# Mutating a minibinder against Hydra zinc finger SWIM domain-containing protein 7-like

Target, zinc finger SWIM domain-containing protein 7-like from Hydra vulgaris: MEELLIISKEILMQLKSYEDEKNNSSDKVISDEFLSVLNCVFPTLLEGALDLIDSSSVTRIECPKGRSIYKVNGSMGTVYTVMGSSLYCTCPTFYYSCVKKRSHTICKHLLAVYLAHATATLKHTTLSNKDYALTLLDN

Starting minibinder: DEALEELRERFVQELAERGLLRQVDDPEATFDFLVDELVPDGSPEAMEAAMRRFLAAERERLARRRQ

Modelled complex:
Amino acid sequence: MEELLIISKEILMQLKSYEDEKNNSSDKVISDEFLSVLNCVFPTLLEGALDLIDSSSVTRIECPKGRSIYKVNGSMGTVYTVMGSSLYCTCPTFYYSCVKKRSHTICKHLLAVYLAHATATLKHTTLSNKDYALTLLDN
Amino acid sequence: DEALEELRERFVQELAERGLLRQVDDPEATFDFLVDELVPDGSPEAMEAAMRRFLAAERERLARRRQ
């Protein structure tokens, strides 16, 4: 499991680098080769994560002090919170599969956050520092 | 100051004791951010109140993971 977590983090960081590239439009499209790697490292997650991207379900909430958090819309109006740097999601699959059973390293919502960065499909909301802090105190 | 450092240490300890530590990114920085933005006068009572509200919110978020 620890080796898979190290590999998972490496692959996710490669996805994040797509956002930072000064590439032509073809380089912003994730290559078929890299998609195959994602399927290998994260079996069963990619289709669901791409569905979330296609429905514009991922929002980054950020503040001027550089803090950010992600909200991912699930089914039936459920909203999950994702923290990319700590590889954490509030969804039940993350709790049971990643924390309790440790059979997976991430959930589809975590993968969707990284895919949204790589494909530039991330929605953005900027809050003042105070408003951002207040959201940390609310559910 | 020593009161701030003691409260920061207690914040991290309480997160760990409640099994909430993993769901909080950089807990010491989070505590400092909450204090800086919500307790500008440095009142120890207000710092503790903000800490308790944050802990309660994280417990609620954890409980929702069962859905």

Binding was never measured; all structures and outcomes here were computed predictions.

## Trial 1: F33S

The binding call for F33S was a large predicted loss. Binder F33, on helix 2, had packed against target C63, K65, R67, N129, Y132, A133 and L136. The variant could not be placed reliably on the target, probably because a small, polar serine left that surface uncovered.

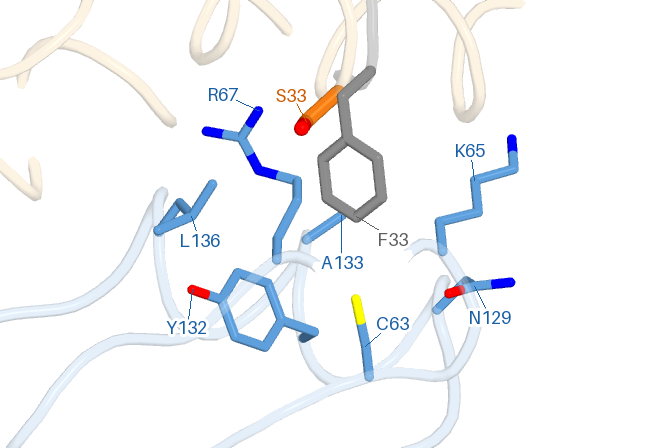
F33S overlaid on the earlier pose near target C63, R67, Y132 and L136, with the old side chain gray, the new one orange and target residues blue. Here and below, any dashes link polar atoms that lie close in one sampled model; the text counts only contacts that most of the models share.

## Trial 2: F33Y

In a word, F33Y was predicted to be worse, and by a wide margin. Tyrosine kept the ring and added only a hydroxyl, yet no dependable pose emerged. Together with serine, this suggested a close-fitting site that needed bulk but tolerated polar groups poorly.

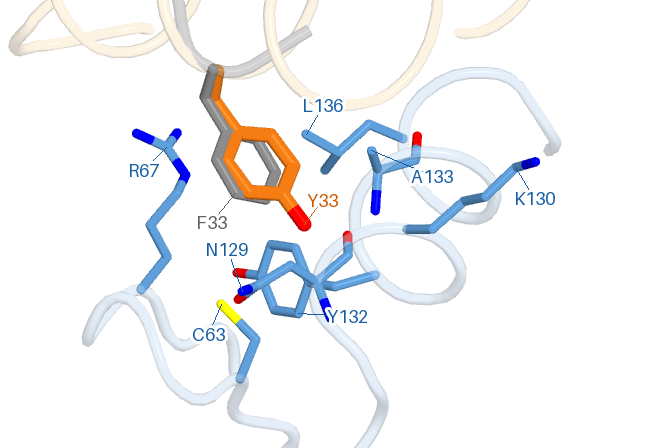
F33Y overlaid on the earlier pose near target C63, R67, N129 and Y132.

## Trial 3: L38R and R61L

This variant was expected to bind much less tightly than the baseline, still the starting design. Binder L38 had packed against target A133, L134 and L137, while R61, on helix 3, had hydrogen-bonded to the backbone of target T135, L136 and D138. The mutations put charge on a hydrophobic patch and removed a hydrogen-bond donor. Either could explain the uncertain pose.

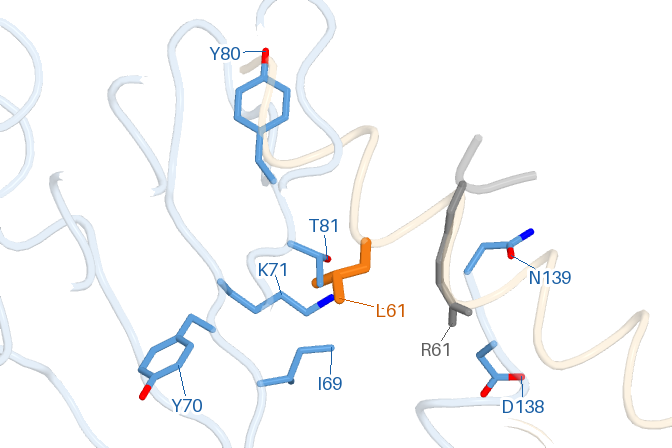
R61L overlaid on the earlier pose, with target Y70, Y80, D138 and N139.

## Trial 4: T30Q and E60N

In silico, T30Q with E60N raised affinity, and the pair became the baseline. On helix 2, Q30 kept threonine's hydrogen bond to target R67 and also packed against it. On helix 3, N60 gave up glutamate's contact with target N139.

Binder D25 gained hydrogen bonds to target R67 and S85, while binder L34 lost target A133 and binder R53 lost its salt bridge to target D138. Neither mutation could be credited alone.

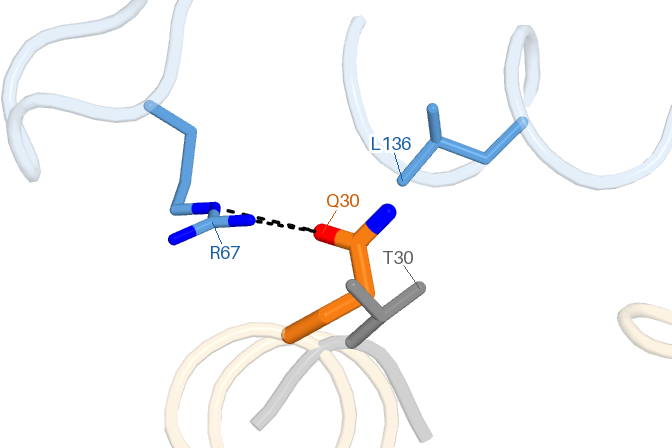
T30Q with target R67 and L136.

## Trial 5: L62I

The call for L62I was a predicted loss of binding. In the baseline, this helix 3 leucine only grazed target Y88. Isoleucine made no lasting contact, and binder R61 lost its hydrogen bond to the target T135 backbone. A β-branched side chain suits helices less well and may have shifted its neighbor.

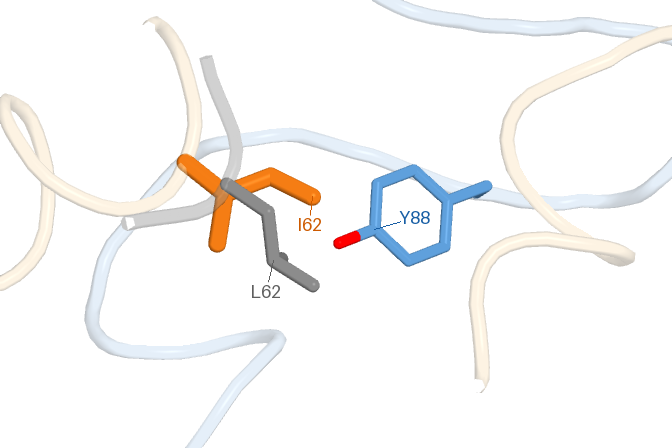
L62I with target Y88.

## Trial 6: R53Y

R53Y came out far worse in the prediction. Binder R53, on helix 3, had rested against target L137, and the tyrosine variant had no trustworthy pose. A rigid ring may have fitted less well than arginine's flexible chain, though that contact hardly explained so large an effect.

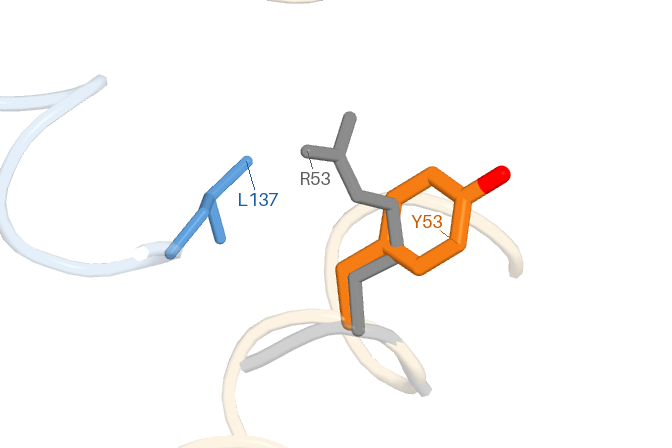
R53Y overlaid on the earlier pose beside target L137.

## Trial 7: R53P

The R53P variant was expected to bind far less tightly than the baseline. Proline still touched target L137, but binder F33 and L34 lost target L136, and binder R61 lost the target T135 backbone. Proline lacks the amide hydrogen a helix needs, so it plausibly distorted helix 3 and the packing around it.

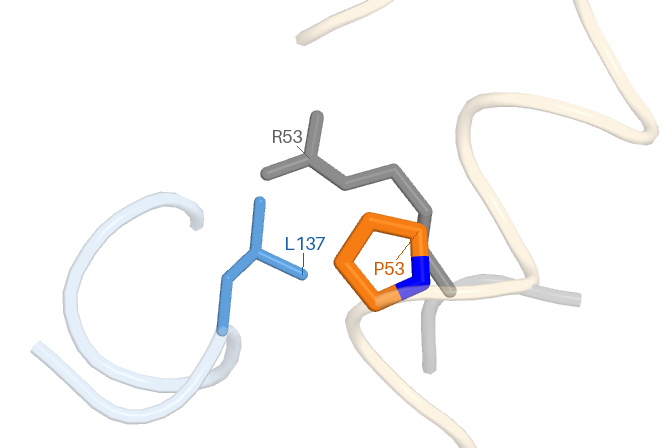
R53P with target L137.

## Trial 8: Q30T and R65Q

In silico, Q30T with R65Q improved affinity, and both were carried forward. Binder position 30 returned to threonine and kept its hydrogen bond to target R67. Near the end of helix 3, R65 had only packed against target T90. Q65 hydrogen-bonded to target Y88 and the backbone of C89 and C91, and packed against Y88, T90, C91 and Y95.

Binder N60 and R66 gained hydrogen bonds to target N139 and Y96, respectively, while binder R22 and D25 lost backbone bonds to target S86 and R67. Glutamine's amide, both donor and acceptor, looked well matched to this loop, but its effect was not isolated.

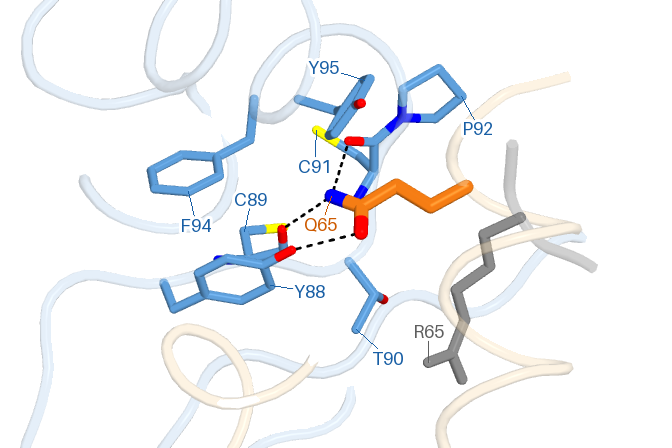
R65Q with target Y88, C89, T90, C91 and Y95.

## Trial 9: R61D

The binding call for R61D was a steep predicted loss. Binder R61 had reached the backbone of target T135, L136 and D138, at the end of a helix where carbonyl oxygens favor a positive donor. The aspartate variant found no reliable pose. Like leucine earlier, aspartate could not donate those hydrogen bonds, a likely cause.

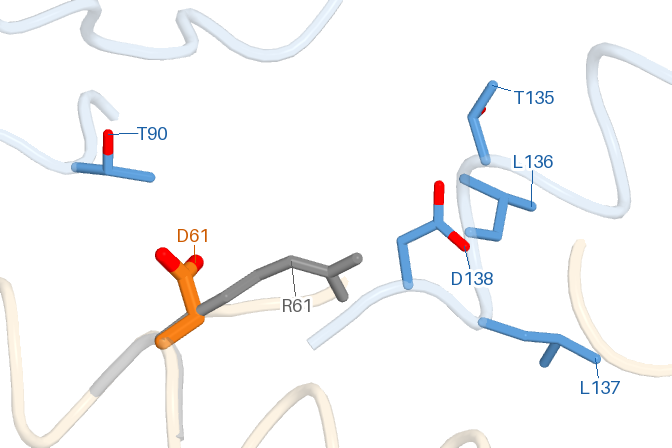
R61D overlaid on the earlier pose near target T135, L136 and D138.

## Trial 10: Q23A and Q65L

Summed up, Q23A with Q65L was predicted to be worse. In the binder loop, A23 still packed against target Y88. L65 lay against target P92 and Y95 and made a backbone hydrogen bond to Y96, but lost glutamine's bonds to Y88, C89 and C91.

Binder R22 gained hydrogen bonds to target S86 and L87, while binder A57, N60 and R61 each lost contact with part of the target's C-terminal stretch. The missing amide at 65 was a plausible cause, though Q23A may have contributed.

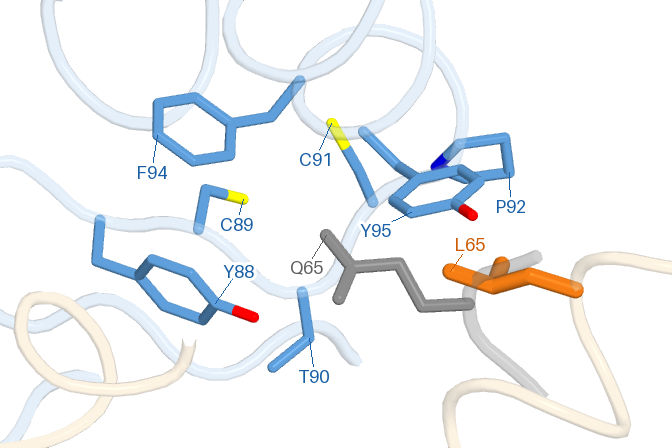
Q65L with target Y88, C89, C91, P92 and Y95.

## Trial 11: R22S and F33E

This pair was expected to bind much more weakly than the baseline. Binder R22 had packed against target Y88 from the loop, and F33 had filled the site around target Y132 and L136. The modelled placement became unreliable. A charge at 33 could have sufficed, given the serine and tyrosine results, so the effect of R22S remained unknown.

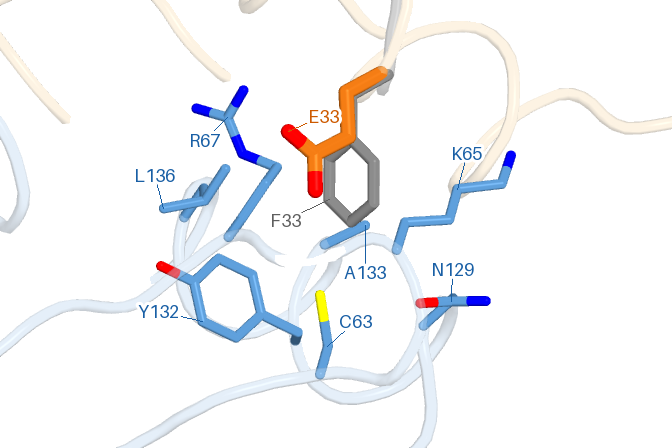
F33E overlaid on the earlier pose near target K65, R67, Y132 and L136.

## Trial 12: L38V and Q65Y

In silico, L38V with Q65Y sharply lowered affinity. The shorter V38 kept target L134 and L137 but no longer reached A133. Y65 packed against target T90, C91 and P92 and bonded to Y96 through its backbone, but like leucine it lacked glutamine's hydrogen bonds. Binder N60 and R66 also lost hydrogen bonds, and new ones from binder R22 and Q23 apparently did not compensate. Either mutation may have been responsible.

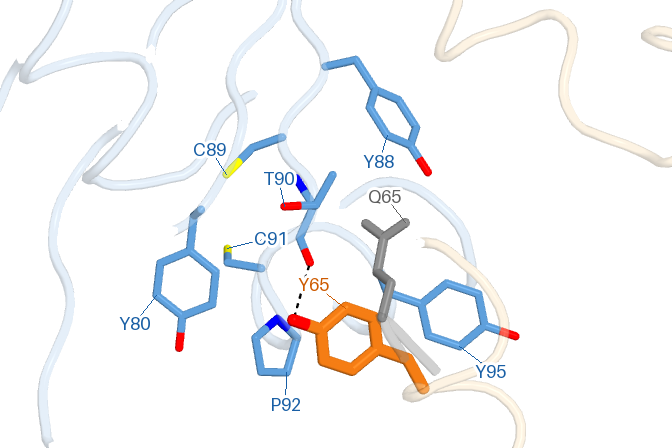
Q65Y with target Y88, T90, C91 and P92.

## Trial 13: A50I

The binding call for A50I was a predicted gain, and it joined the baseline. Binder A50, on helix 3, had scarcely reached target L137, whereas isoleucine packed against it, probably extending the hydrophobic cover around that leucine. Binder D25, L38 and R64 gained packing with target G84, K130 and N139, respectively, while binder Q65 lost its packing with target C91.

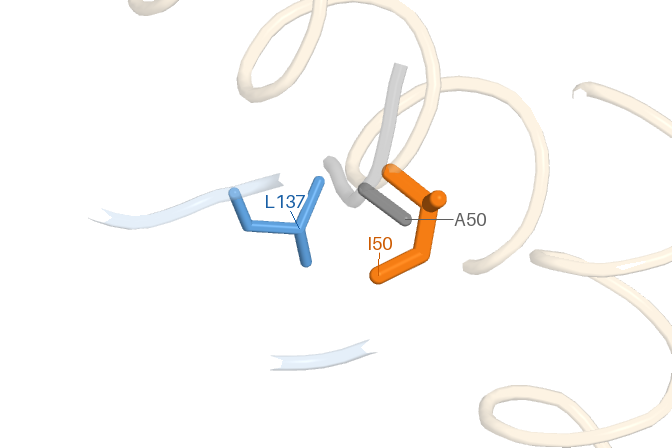
A50I with target L137.

## Trial 14: E37P

The verdict on E37P was much worse predicted binding. Binder E37, on helix 2, had formed a salt bridge with target K65 and packed against N129 and A133. No credible pose remained. Proline removed the charge and probably disturbed the helix carrying binder F33 and L38, and the two effects could not be separated.

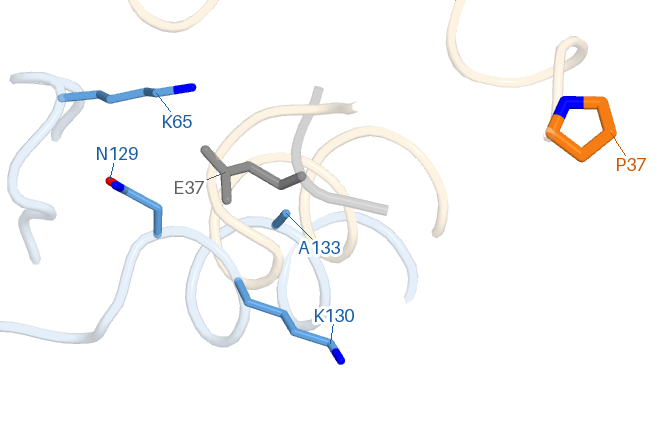
E37P overlaid on the earlier pose near target K65, N129 and A133.

## Trial 15: R66L

The R66L variant was expected to bind about as well as the baseline and was not carried forward. At the binder's C-terminal end, leucine lost arginine's hydrogen bond to target Y95 but kept the packing against it and the backbone bond to target Y96. The lost bond seemed to matter little.

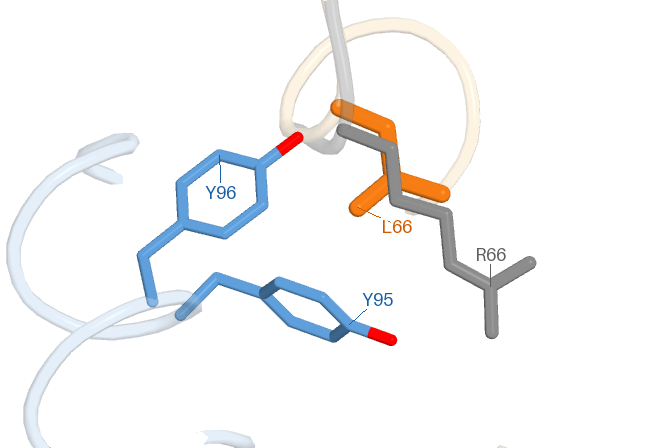
R66L with target Y95 and Y96.

## Trial 16: Q23Y and D25Q

In silico, Q23Y with D25Q greatly reduced affinity. In the binder loop, Y23 kept contact with target Y88 and added V99. D25 had packed against target M83, G84 and S85 and hydrogen-bonded to the G84–S86 backbone and the S85 and S86 side chains. Q25 only brushed those serines.

Binder R22 and Q65 lost interactions with target Y88, and binder R61 with target T135, although Q65 regained packing with target C91. Losing the short carboxylate seemed the likelier cause, but it was not tested alone.

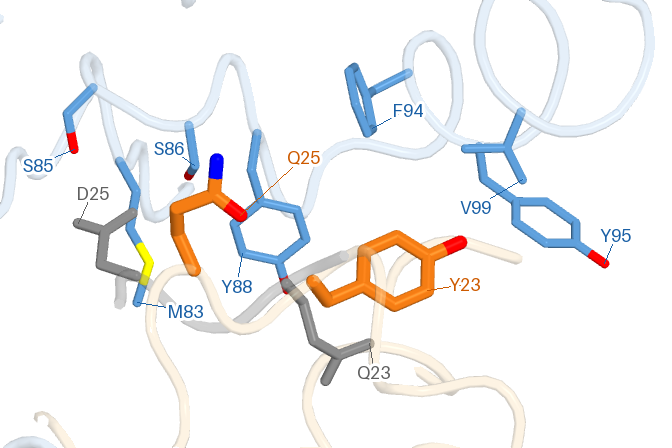
D25Q and Q23Y with target M83, S85, S86, Y88 and V99.

## The final design

The best design came from trial 13 and differed from the start by A50I, E60N and R65Q. It was predicted to bind far better than the starting design, with a confidently modelled interface.

Final sequence: DEALEELRERFVQELAERGLLRQVDDPEATFDFLVDELVPDGSPEAMEAIMRRFLAAERNRLARQRQ

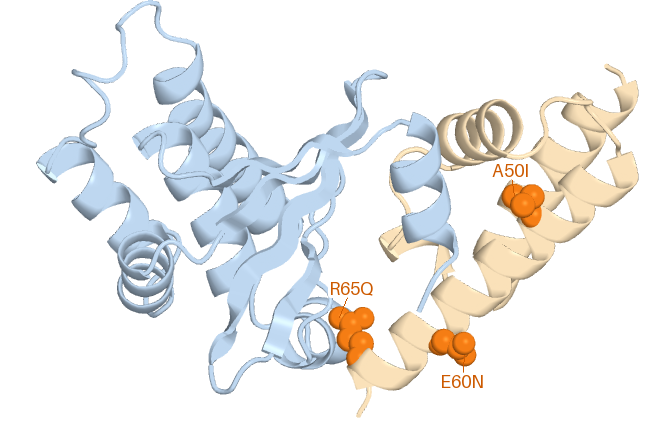
The final complex, with the target pale blue, the binder pale orange and the side chains that differ from the start as orange spheres.

## What the predictions favored

The predictions favored a hydrophobic center with precise polar contacts around it. Binder position 33 needed phenylalanine against target C63, Y132 and L136, where even tyrosine fared badly. Binder L34, L38, F54 and A57 covered the target's A133–L137 stretch, and isoleucine at 50 improved on alanine beside target L137.

Around that center, binder position 61 favored arginine for the target backbone at T135, L136 and D138, and binder E37 paired with target K65. Paired mutations also pointed, less firmly, to aspartate at 25 for the target's G84–S86 loop and glutamine at 65 for its Y88–C91 loop. Binder position 66 accepted leucine as well as arginine.

The changes to avoid were polar groups at 33, loss of the donor at 61, proline within helices 2 or 3, tyrosine at 53 and isoleucine at 62. Arginine or valine at 38 and leucine or tyrosine at 65 were also suspect, though each was tried only alongside another mutation.